Designing a nanobody against a Streptomyces pyridoxamine 5'-phosphate oxidase family protein

A histidine, the only residue in the site with an aromatic ring, sits on a helix of the target, a pyridoxamine 5'-phosphate oxidase family protein from Streptomyces. The rest of the site mixes aspartates and arginines with small and nonpolar residues. All structures and effects on binding described here were computed, and none was measured.

Target sequence: MLTNDGFRSLDRPECLRLLAEVPVGRVVYTRQALPAVLPVNFALDPDSSVLLRTSAGSDLVRAVDGVVVAFEADAFDARSRSGWSVVVTGQARVVTDPAEHERLLRTGPHSWMPIRDDVFIRIESAMVTGRELVDLRTTAG

Starting nanobody: QVQLQESGGGLVQAGGSLRLSCAASGNIHSINFMGWYRQAPGKEREFVAAILAGDFTKYADSVKGRFTISRDNAKNTVYLQMNSLKPEDTAVYYCASLSRKYWGQGTQVTVSS

Predicted structure:
Amino acid sequence: MLTNDGFRSLDRPECLRLLAEVPVGRVVYTRQALPAVLPVNFALDPDSSVLLRTSAGSDLVRAVDGVVVAFEADAFDARSRSGWSVVVTGQARVVTDPAEHERLLRTGPHSWMPIRDDVFIRIESAMVTGRELVDLRTTAG
Amino acid sequence: QVQLQESGGGLVQAGGSLRLSCAASGNIHSINFMGWYRQAPGKEREFVAAILAGDFTKYADSVKGRFTISRDNAKNTVYLQMNSLKPEDTAVYYCASLSRKYWGQGTQVTVSS
């Protein structure tokens, strides 16, 4: 990982804290032998798993169930040229447990778009990496 | 509103087969996550199989290779073909749509040794 050119490597607790500050990330997966990237609403579960909410009609479910995927979220400020990015790598699984599904309907993640047939996907946070870009110049706000 | 009705349960000897049906009434075309769950006496209800959009299927480890879930959209019906049945498969089987919180009334499957 880059450590010297204005980037700082983030440890796991820092990464997880930063993930909790944004509502949207991108799931990175393989579809038809090609890389695919899909922006999604997400939340963190208490066990630090990444939870996605999608439509049951989405091809995402078929593409990711039971396989290792990546999930990325970030926040950058172009004026200060600072920000962070975090990548979670782990196995994705469709939620099939009735009690867990009902809990997630109540607690979120909540979709910014209406979803009629909700399906939840859990991504294990097996590997979490992150970096921060720090610029010592401060922009008055 | 959707109503789900299971049928096809019964008594069968170990090694035998049954086919369960789940007939849906109402707007089934908007239900893209249908599943089968089962509950044995004294146990919690557990996942058996699901079929999602694009006919993607998922199975519990205990039934993989023996059970097959399928769907006939023209008949608004989901099926569970159960082969090589074992006494441990004895349970009430429920058809469900978790996304819509709809559950059927259940059908009893009893597998004798």
């Amino acid at each position: 990982m880059l450590t010297n050119d204005g980037f700082r490597s983030l440890d796991r607790p820092e990464c997880l804290r930063l993930l909790a500050e944004v509502p949207v990330g991108r799931v990175v997966y393989t579809r038809q032998a090609l890389p695919a990237v899909l922006p999604v609403n997400f939340a963190l579960d208490p066990d630090s798993s990444v939870l996605l909410r999608t439509s049951a009609g989405s091809d995402l479910v078929r593409a990711v169930d039971g396989v290792v995927v990546a999930f990325e979220a970030d926040a950058f400020d172009a004026r200060s040229r600072s920000g962070w990015s975090v990548v979670v790598t782990g196995q994705a699984r469709v939620v099939t447990d009735p009690a867990e599904h009902e809990r997630l309907l109540r607690t979120g993640p909540h979709s910014w778009m209406p979803i009629r047939d909700d399906v939840f996907i859990r991504i294990e946070s097996a590997m979490v990496t992150g970096r921060e870009l720090v610029d010592l110049r401060t922009t008055a706000g | 509103q959707v109503q789900l009705q299971e049928s096809g349960g019964g008594l069968v000897q170990a090694g035998g087969s049954l086919r369960l049906s789940c007939a849906a009434s109402g707007n089934i075309h908007s239900i893209n996550f249908m599943g089968w769950y089962r509950q044995a006496p004294g146990k919690e209800r557990e996942f058996v199989a699901a079929i999602l959009a694009g006919d993607f299927t998922k199975y519990a480890d205990s039934v993989k290779g023996r059970f097959t879930i399928s769907r006939d959209n023209a008949k608004n019906t989901v099926y569970l073909q159960m082969n090589s049945l074992k006494p441990e498969d004895t349970a009430v089987y429920y058809c469900a749509s978790l996304s819509r919180k709809y559950w059927g009334q259940g059908t009893q499957v009893t597998v004798s040794s």

Residues are numbered sequentially along each chain, without an antibody numbering scheme. In the starting model, the nanobody's CDR1 reached the target's Ala56, Gly57, Asp117 and Val119, while CDR2 covered Val61, Arg62 and Asp65. CDR3 lay against the target's Pro98, His101, Asp117 and Asp118, and framework residues met Thr96 and Pro98. Each variant carried one substitution and was compared with the parent, meaning the best design up to that point.

1. Changing Asn32 to Gly in CDR1 made the modelled interface deteriorate sharply. The asparagine had rested against the target's Ala56 and Gly57 and hydrogen-bonded to Asp117, bridging two loops. The variant could not be placed reliably on the target. Glycine removes the side chain and loosens the backbone, and either effect may have contributed. The parent was retained.

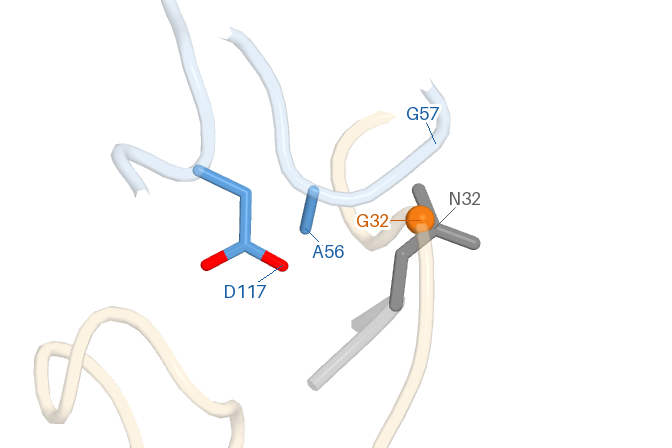
Asn32 to Gly near the target's Ala56, Gly57 and Asp117, with the old side chain in gray, the new in orange and target residues in blue. The close-ups each come from a single predicted structure, whose polar contacts are dashed; the discussion ignores those that don't recur across predictions.

2. Ser30 to Arg, also in CDR1, left predicted affinity essentially unchanged. The serine had only grazed the target's Arg116 and Asp117, and the arginine found no lasting partner despite the nearby acid. The nanobody's Ser99 lost its hydrogen bond to Asp117 without evident cost. Ser30 was kept.

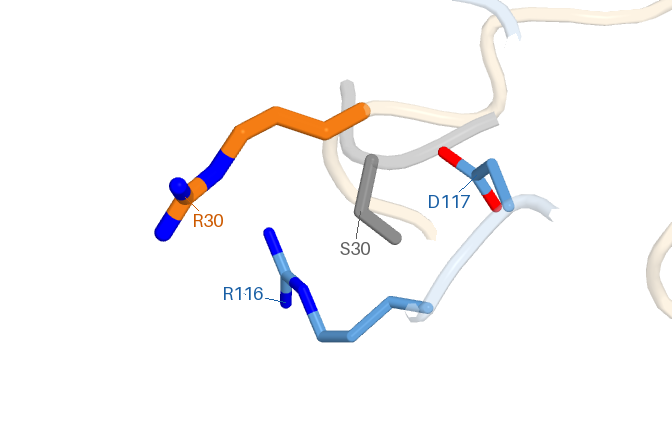
Ser30 to Arg beside the target's Arg116 and Asp117.

3. With Asn27 to Met, the modelled interface was neither better nor worse. Neither side chain at this CDR1 position made persistent contact with the target, which probably explains why exchanging a polar group for a nonpolar one mattered so little. The substitution was not adopted.

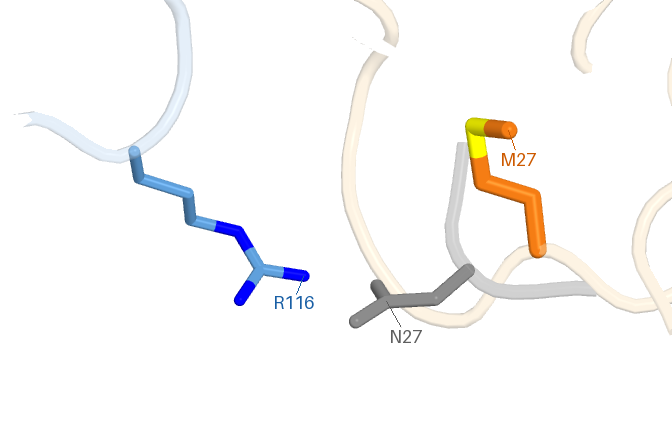
Asn27 to Met, shown with the target's Arg116.

4. The Leu98 to Phe variant was predicted to bind far more weakly. This CDR3 leucine had fitted against Pro98 and His101 on a target helix, whereas phenylalanine gave no dependable binding arrangement. Since both side chains are hydrophobic, shape was the likely problem, with a larger, rigid ring unable to use the same space. Leucine stayed.

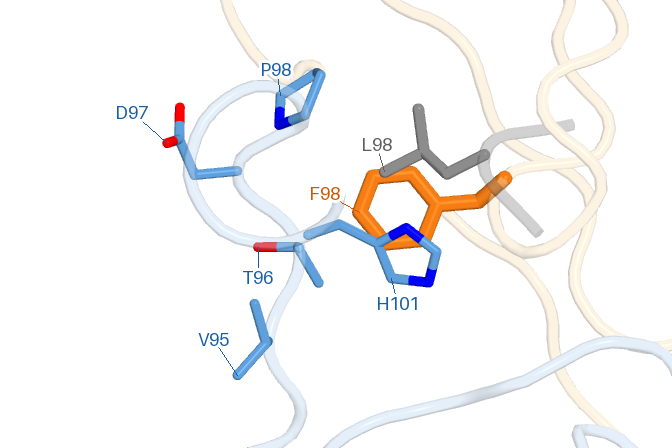
Leu98 to Phe near the target's Thr96, Pro98 and His101.

5. Leu52 to Ile in CDR2 was expected to enhance affinity. Leucine had merely brushed the target's Val61 and Val119, but isoleucine settled against Ala56 and Val61. Branching closer to the backbone apparently suited this nonpolar patch. The nanobody's Asp55 also gained a salt bridge to the target's Arg62, although its Ala53 lost contact with Gly57. This variant became the parent.

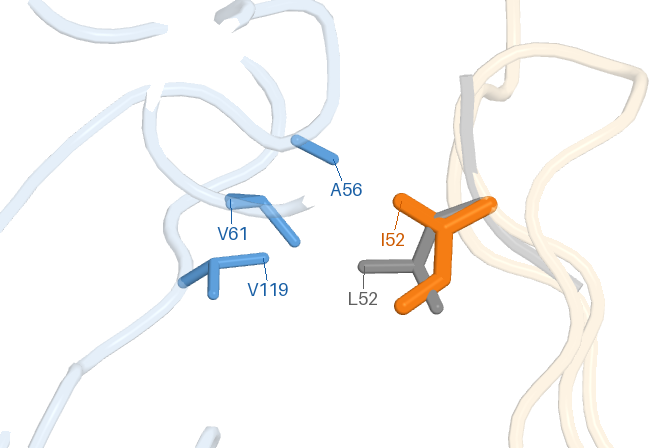
Leu52 to Ile among the target's Ala56, Val61 and Val119.

6. On replacing Phe56 with Asn in CDR2, the modelled interface improved. The ring had covered the target's Val61, Arg62 and Asp65; asparagine gave up that packing but hydrogen-bonded to Asp65. Nearby, the nanobody's Ile52 moved from Ala56 and Val61 to Val94, and its Ala53 backbone bonded to Arg62. A polar partner for the aspartate may have outweighed the lost coverage. Asn56 was carried forward.

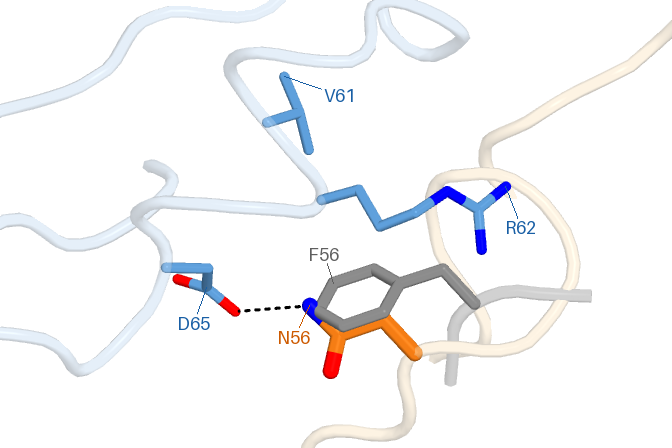
Phe56 to Asn facing the target's Val61, Arg62 and Asp65.

7. Lys58 to Tyr was expected to reduce affinity greatly. The CDR2 lysine had lain along the target's Asp65 and Thr96 and formed a salt bridge with Asp65. With tyrosine, no credible complex emerged. Losing the positive charge beside an acid was a plausible cause, though the ring's bulk could also have interfered. The parent kept its lysine.

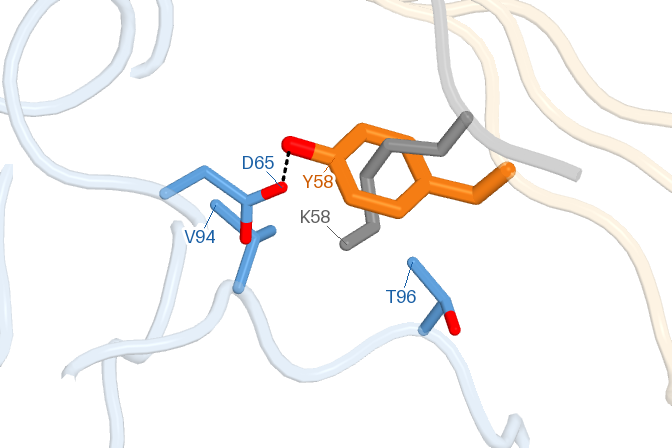
Lys58 to Tyr near the target's Asp65, Val94 and Thr96.

8. Asn56 to Tyr gave a variant predicted to bind more tightly. Tyrosine preserved the hydrogen bond to the target's Asp65 and restored packing against Val61, Arg62 and Asp65. It thus seemed to unite what phenylalanine and asparagine had offered separately. The nanobody's Ile52 returned from Val94 to Val61, and its Lys58 reached Val94. The new parent carried Ile52 and Tyr56.

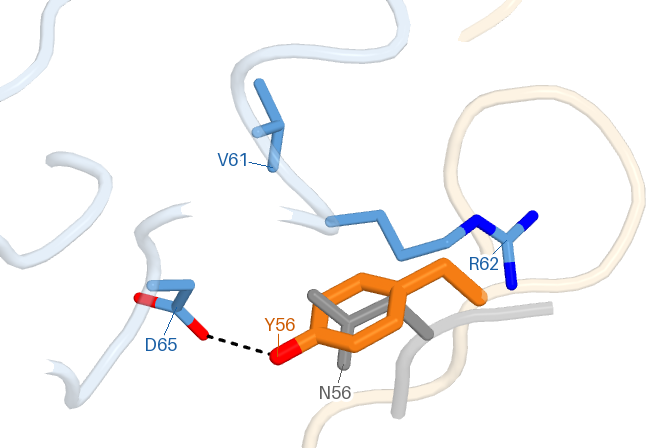
Asn56 to Tyr alongside the target's Val61, Arg62 and Asp65.

9. The substitution of Asp55 to Thr in CDR2 caused the modelled interface to deteriorate. Aspartate had formed a salt bridge with the target's Arg62, which the neutral threonine scarcely reached. The nanobody's Arg100 gained a salt bridge to Asp117, but CDR3 lost backbone hydrogen bonds to the target's His101 and Asp118. The charge pair with Arg62 therefore appeared useful, and Asp55 was retained.

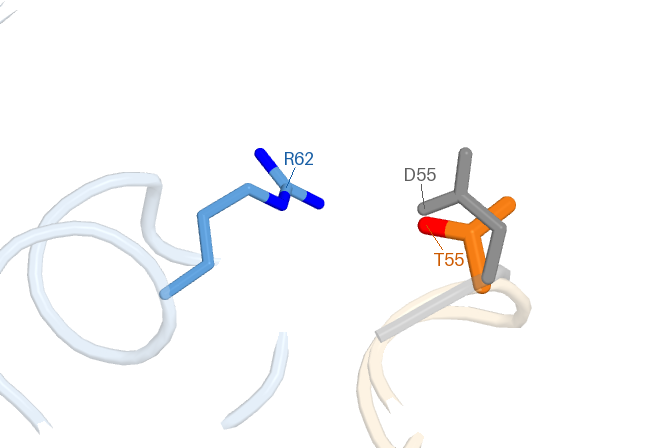
Asp55 to Thr opposite the target's Arg62.

10. After Ser99 to Arg in CDR3, the nanobody was predicted to bind much more weakly. Serine had nestled against the target's Asp117 and Asp118, hydrogen-bonding to the former and pairing backbone to backbone with the latter. Arginine made only glancing contact with Arg116 and Asp117, and the nanobody shifted. Its charge might have suited the aspartates, but its length probably prevented a close approach. The variant was discarded.

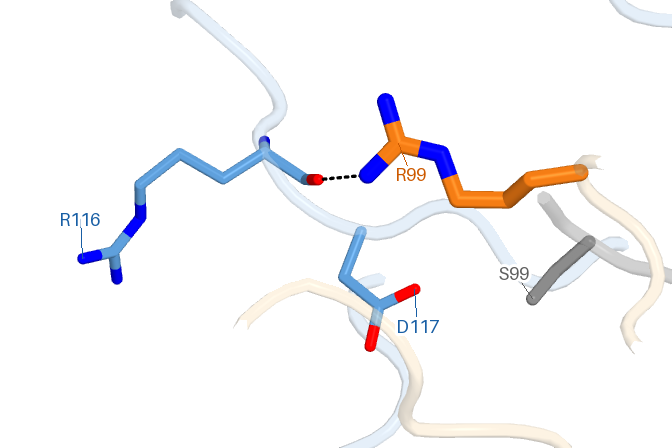
Ser99 to Arg near the target's Arg116 and Asp117, with the old binder laid onto the new pose.

11. Ala53 to Glu in CDR2 was expected to reduce affinity. Alanine had touched the target's Gly57, and glutamate touched Ala56 as well, yet formed no salt bridge with nearby Arg62. CDR3 meanwhile lost its backbone hydrogen bonds to the target's His101 and Asp118, suggesting that the larger side chain disturbed the seating of the nanobody. The parent was unchanged.

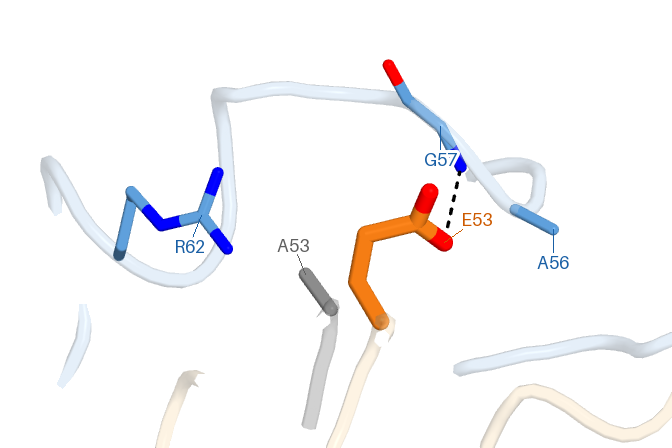
Ala53 to Glu beside the target's Ala56, Gly57 and Arg62.

12. When Tyr56 was changed to Trp, the modelled interface deteriorated. Tryptophan still covered the target's Val61, Arg62 and Asp65 but made no hydrogen bond to Asp65, and the nanobody's Asn32 slipped off Ala56 and Gly57. Both residues that had bonded to Asp65 from position 56 had beaten their parents, so that bond probably mattered more than ring size. Tyr56 remained.

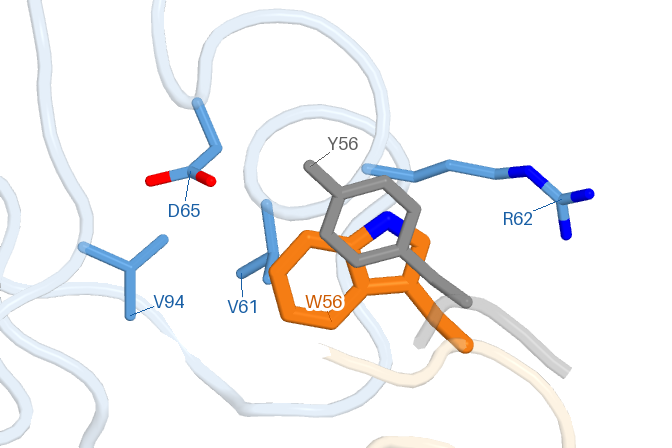
Tyr56 to Trp near the target's Val61, Arg62, Asp65 and Val94.

13. For Ala53 to Thr, the prediction was weaker binding. Threonine touched the target's Ala56 in place of Gly57. The nanobody's Asn32 also lost Gly57, and its Ser99 lost the backbone bond to Asp118. Because a neutral and an acidic replacement had both fared worse, limited room was a likelier explanation than charge. Alanine was kept.

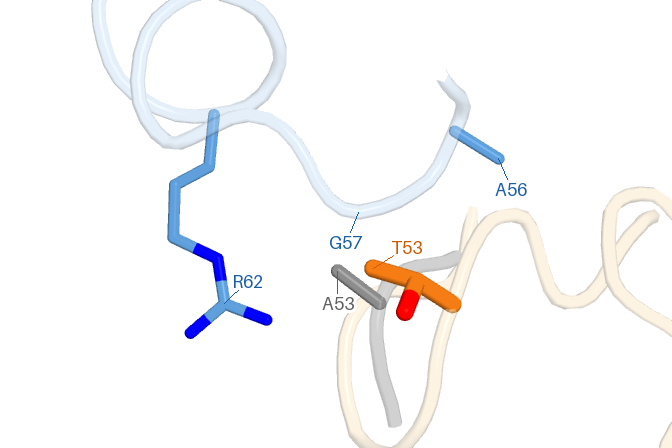
Ala53 to Thr beside the target's Ala56, Gly57 and Arg62.

14. Gly54 to Asp in CDR2 was expected to lower affinity. Neither residue made lasting contact with the target, so direct contacts did not explain the result. Elsewhere, hydrogen bonds from the nanobody's Asn32 to Asp117 and from its Tyr37 to Thr96 disappeared. The loop may have needed a backbone conformation that glycine adopts readily. Gly54 was left in place.

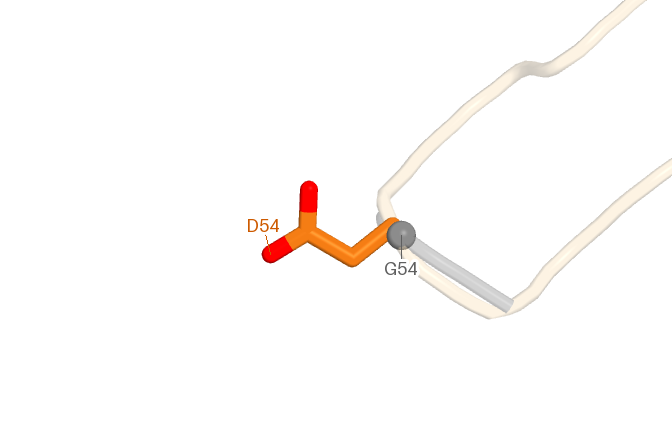
Gly54 to Asp, with no target residue close enough to be drawn.

15. Exchanging Phe33 for Ile in CDR1 led the modelled interface to deteriorate severely. The ring had only skimmed the target's Ala56 and Val119, and isoleucine actually made firmer contact with Ala56. However, the nanobody's Asn32, Ser99 and Arg100 each lost an interaction with the target. The phenylalanine may have supported the surrounding loops, and it was retained.

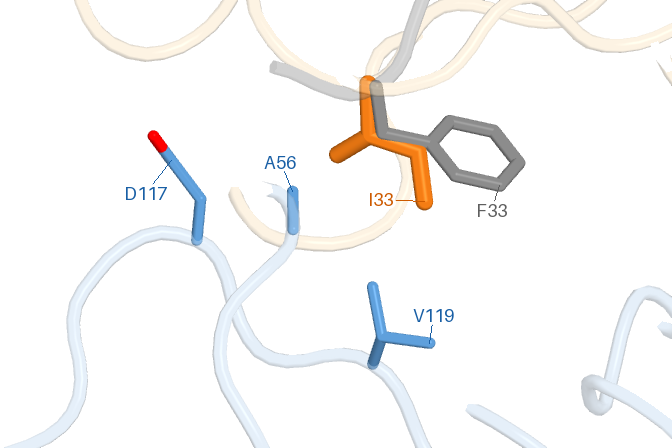
Phe33 to Ile near the target's Ala56, Asp117 and Val119.

16. Ser99 to Val made no appreciable difference to predicted binding. Valine still touched the target's Asp117 but lacked serine's hydrogen bonds to Asp117 and Asp118, while the nanobody's Arg100 gained a possibly compensating salt bridge to Asp117. Taken with the arginine variant, this suggested that compactness at position 99 mattered more than a hydroxyl group. The parent kept serine.

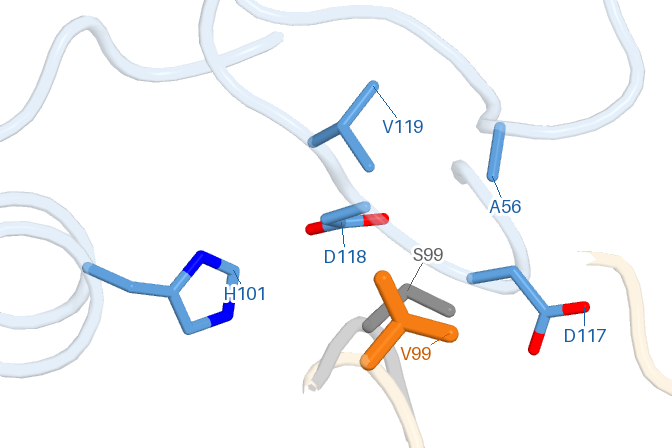
Ser99 to Val among the target's Ala56, His101, Asp117, Asp118 and Val119.

The best design overall was variant 8, which differed from the start by Leu52 to Ile and Phe56 to Tyr. Its interface was modelled with confidence, and it was predicted to bind far more tightly than the starting nanobody.

Final sequence: QVQLQESGGGLVQAGGSLRLSCAASGNIHSINFMGWYRQAPGKEREFVAAIIAGDYTKYADSVKGRFTISRDNAKNTVYLQMNSLKPEDTAVYYCASLSRKYWGQGTQVTVSS

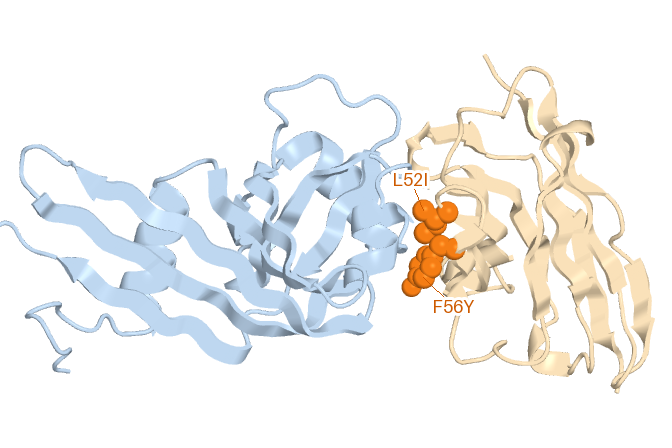
The final complex, with the target in pale blue, the nanobody in pale orange and the side chains that differ from the start as orange spheres.

The predictions favored a CDR2 matched to the target's Val61, Arg62 and Asp65. That meant isoleucine at nanobody position 52 for nonpolar packing, aspartate at 55 opposite Arg62, and lysine at 58 opposite Asp65. Position 56 did best with tyrosine, which supplied both a ring and a hydrogen bond to Asp65.

Elsewhere, the models favored the nanobody's Asn32 bridging two target loops, Phe33 beside it, Leu98 against the target's Pro98 and His101, and a compact residue at 99 beside Asp117. Framework residues Tyr37, Phe47 and Trp103 met the target's Thr96 and Pro98 but were never varied, and the substitutions at nanobody positions 27 and 30 made little difference. The predictions argued against enlarging the nanobody's Ala53 or Gly54, removing the charges at 55 and 58, trimming Asn32 or Phe33, and placing tryptophan at 56, phenylalanine at 98 or arginine at 99.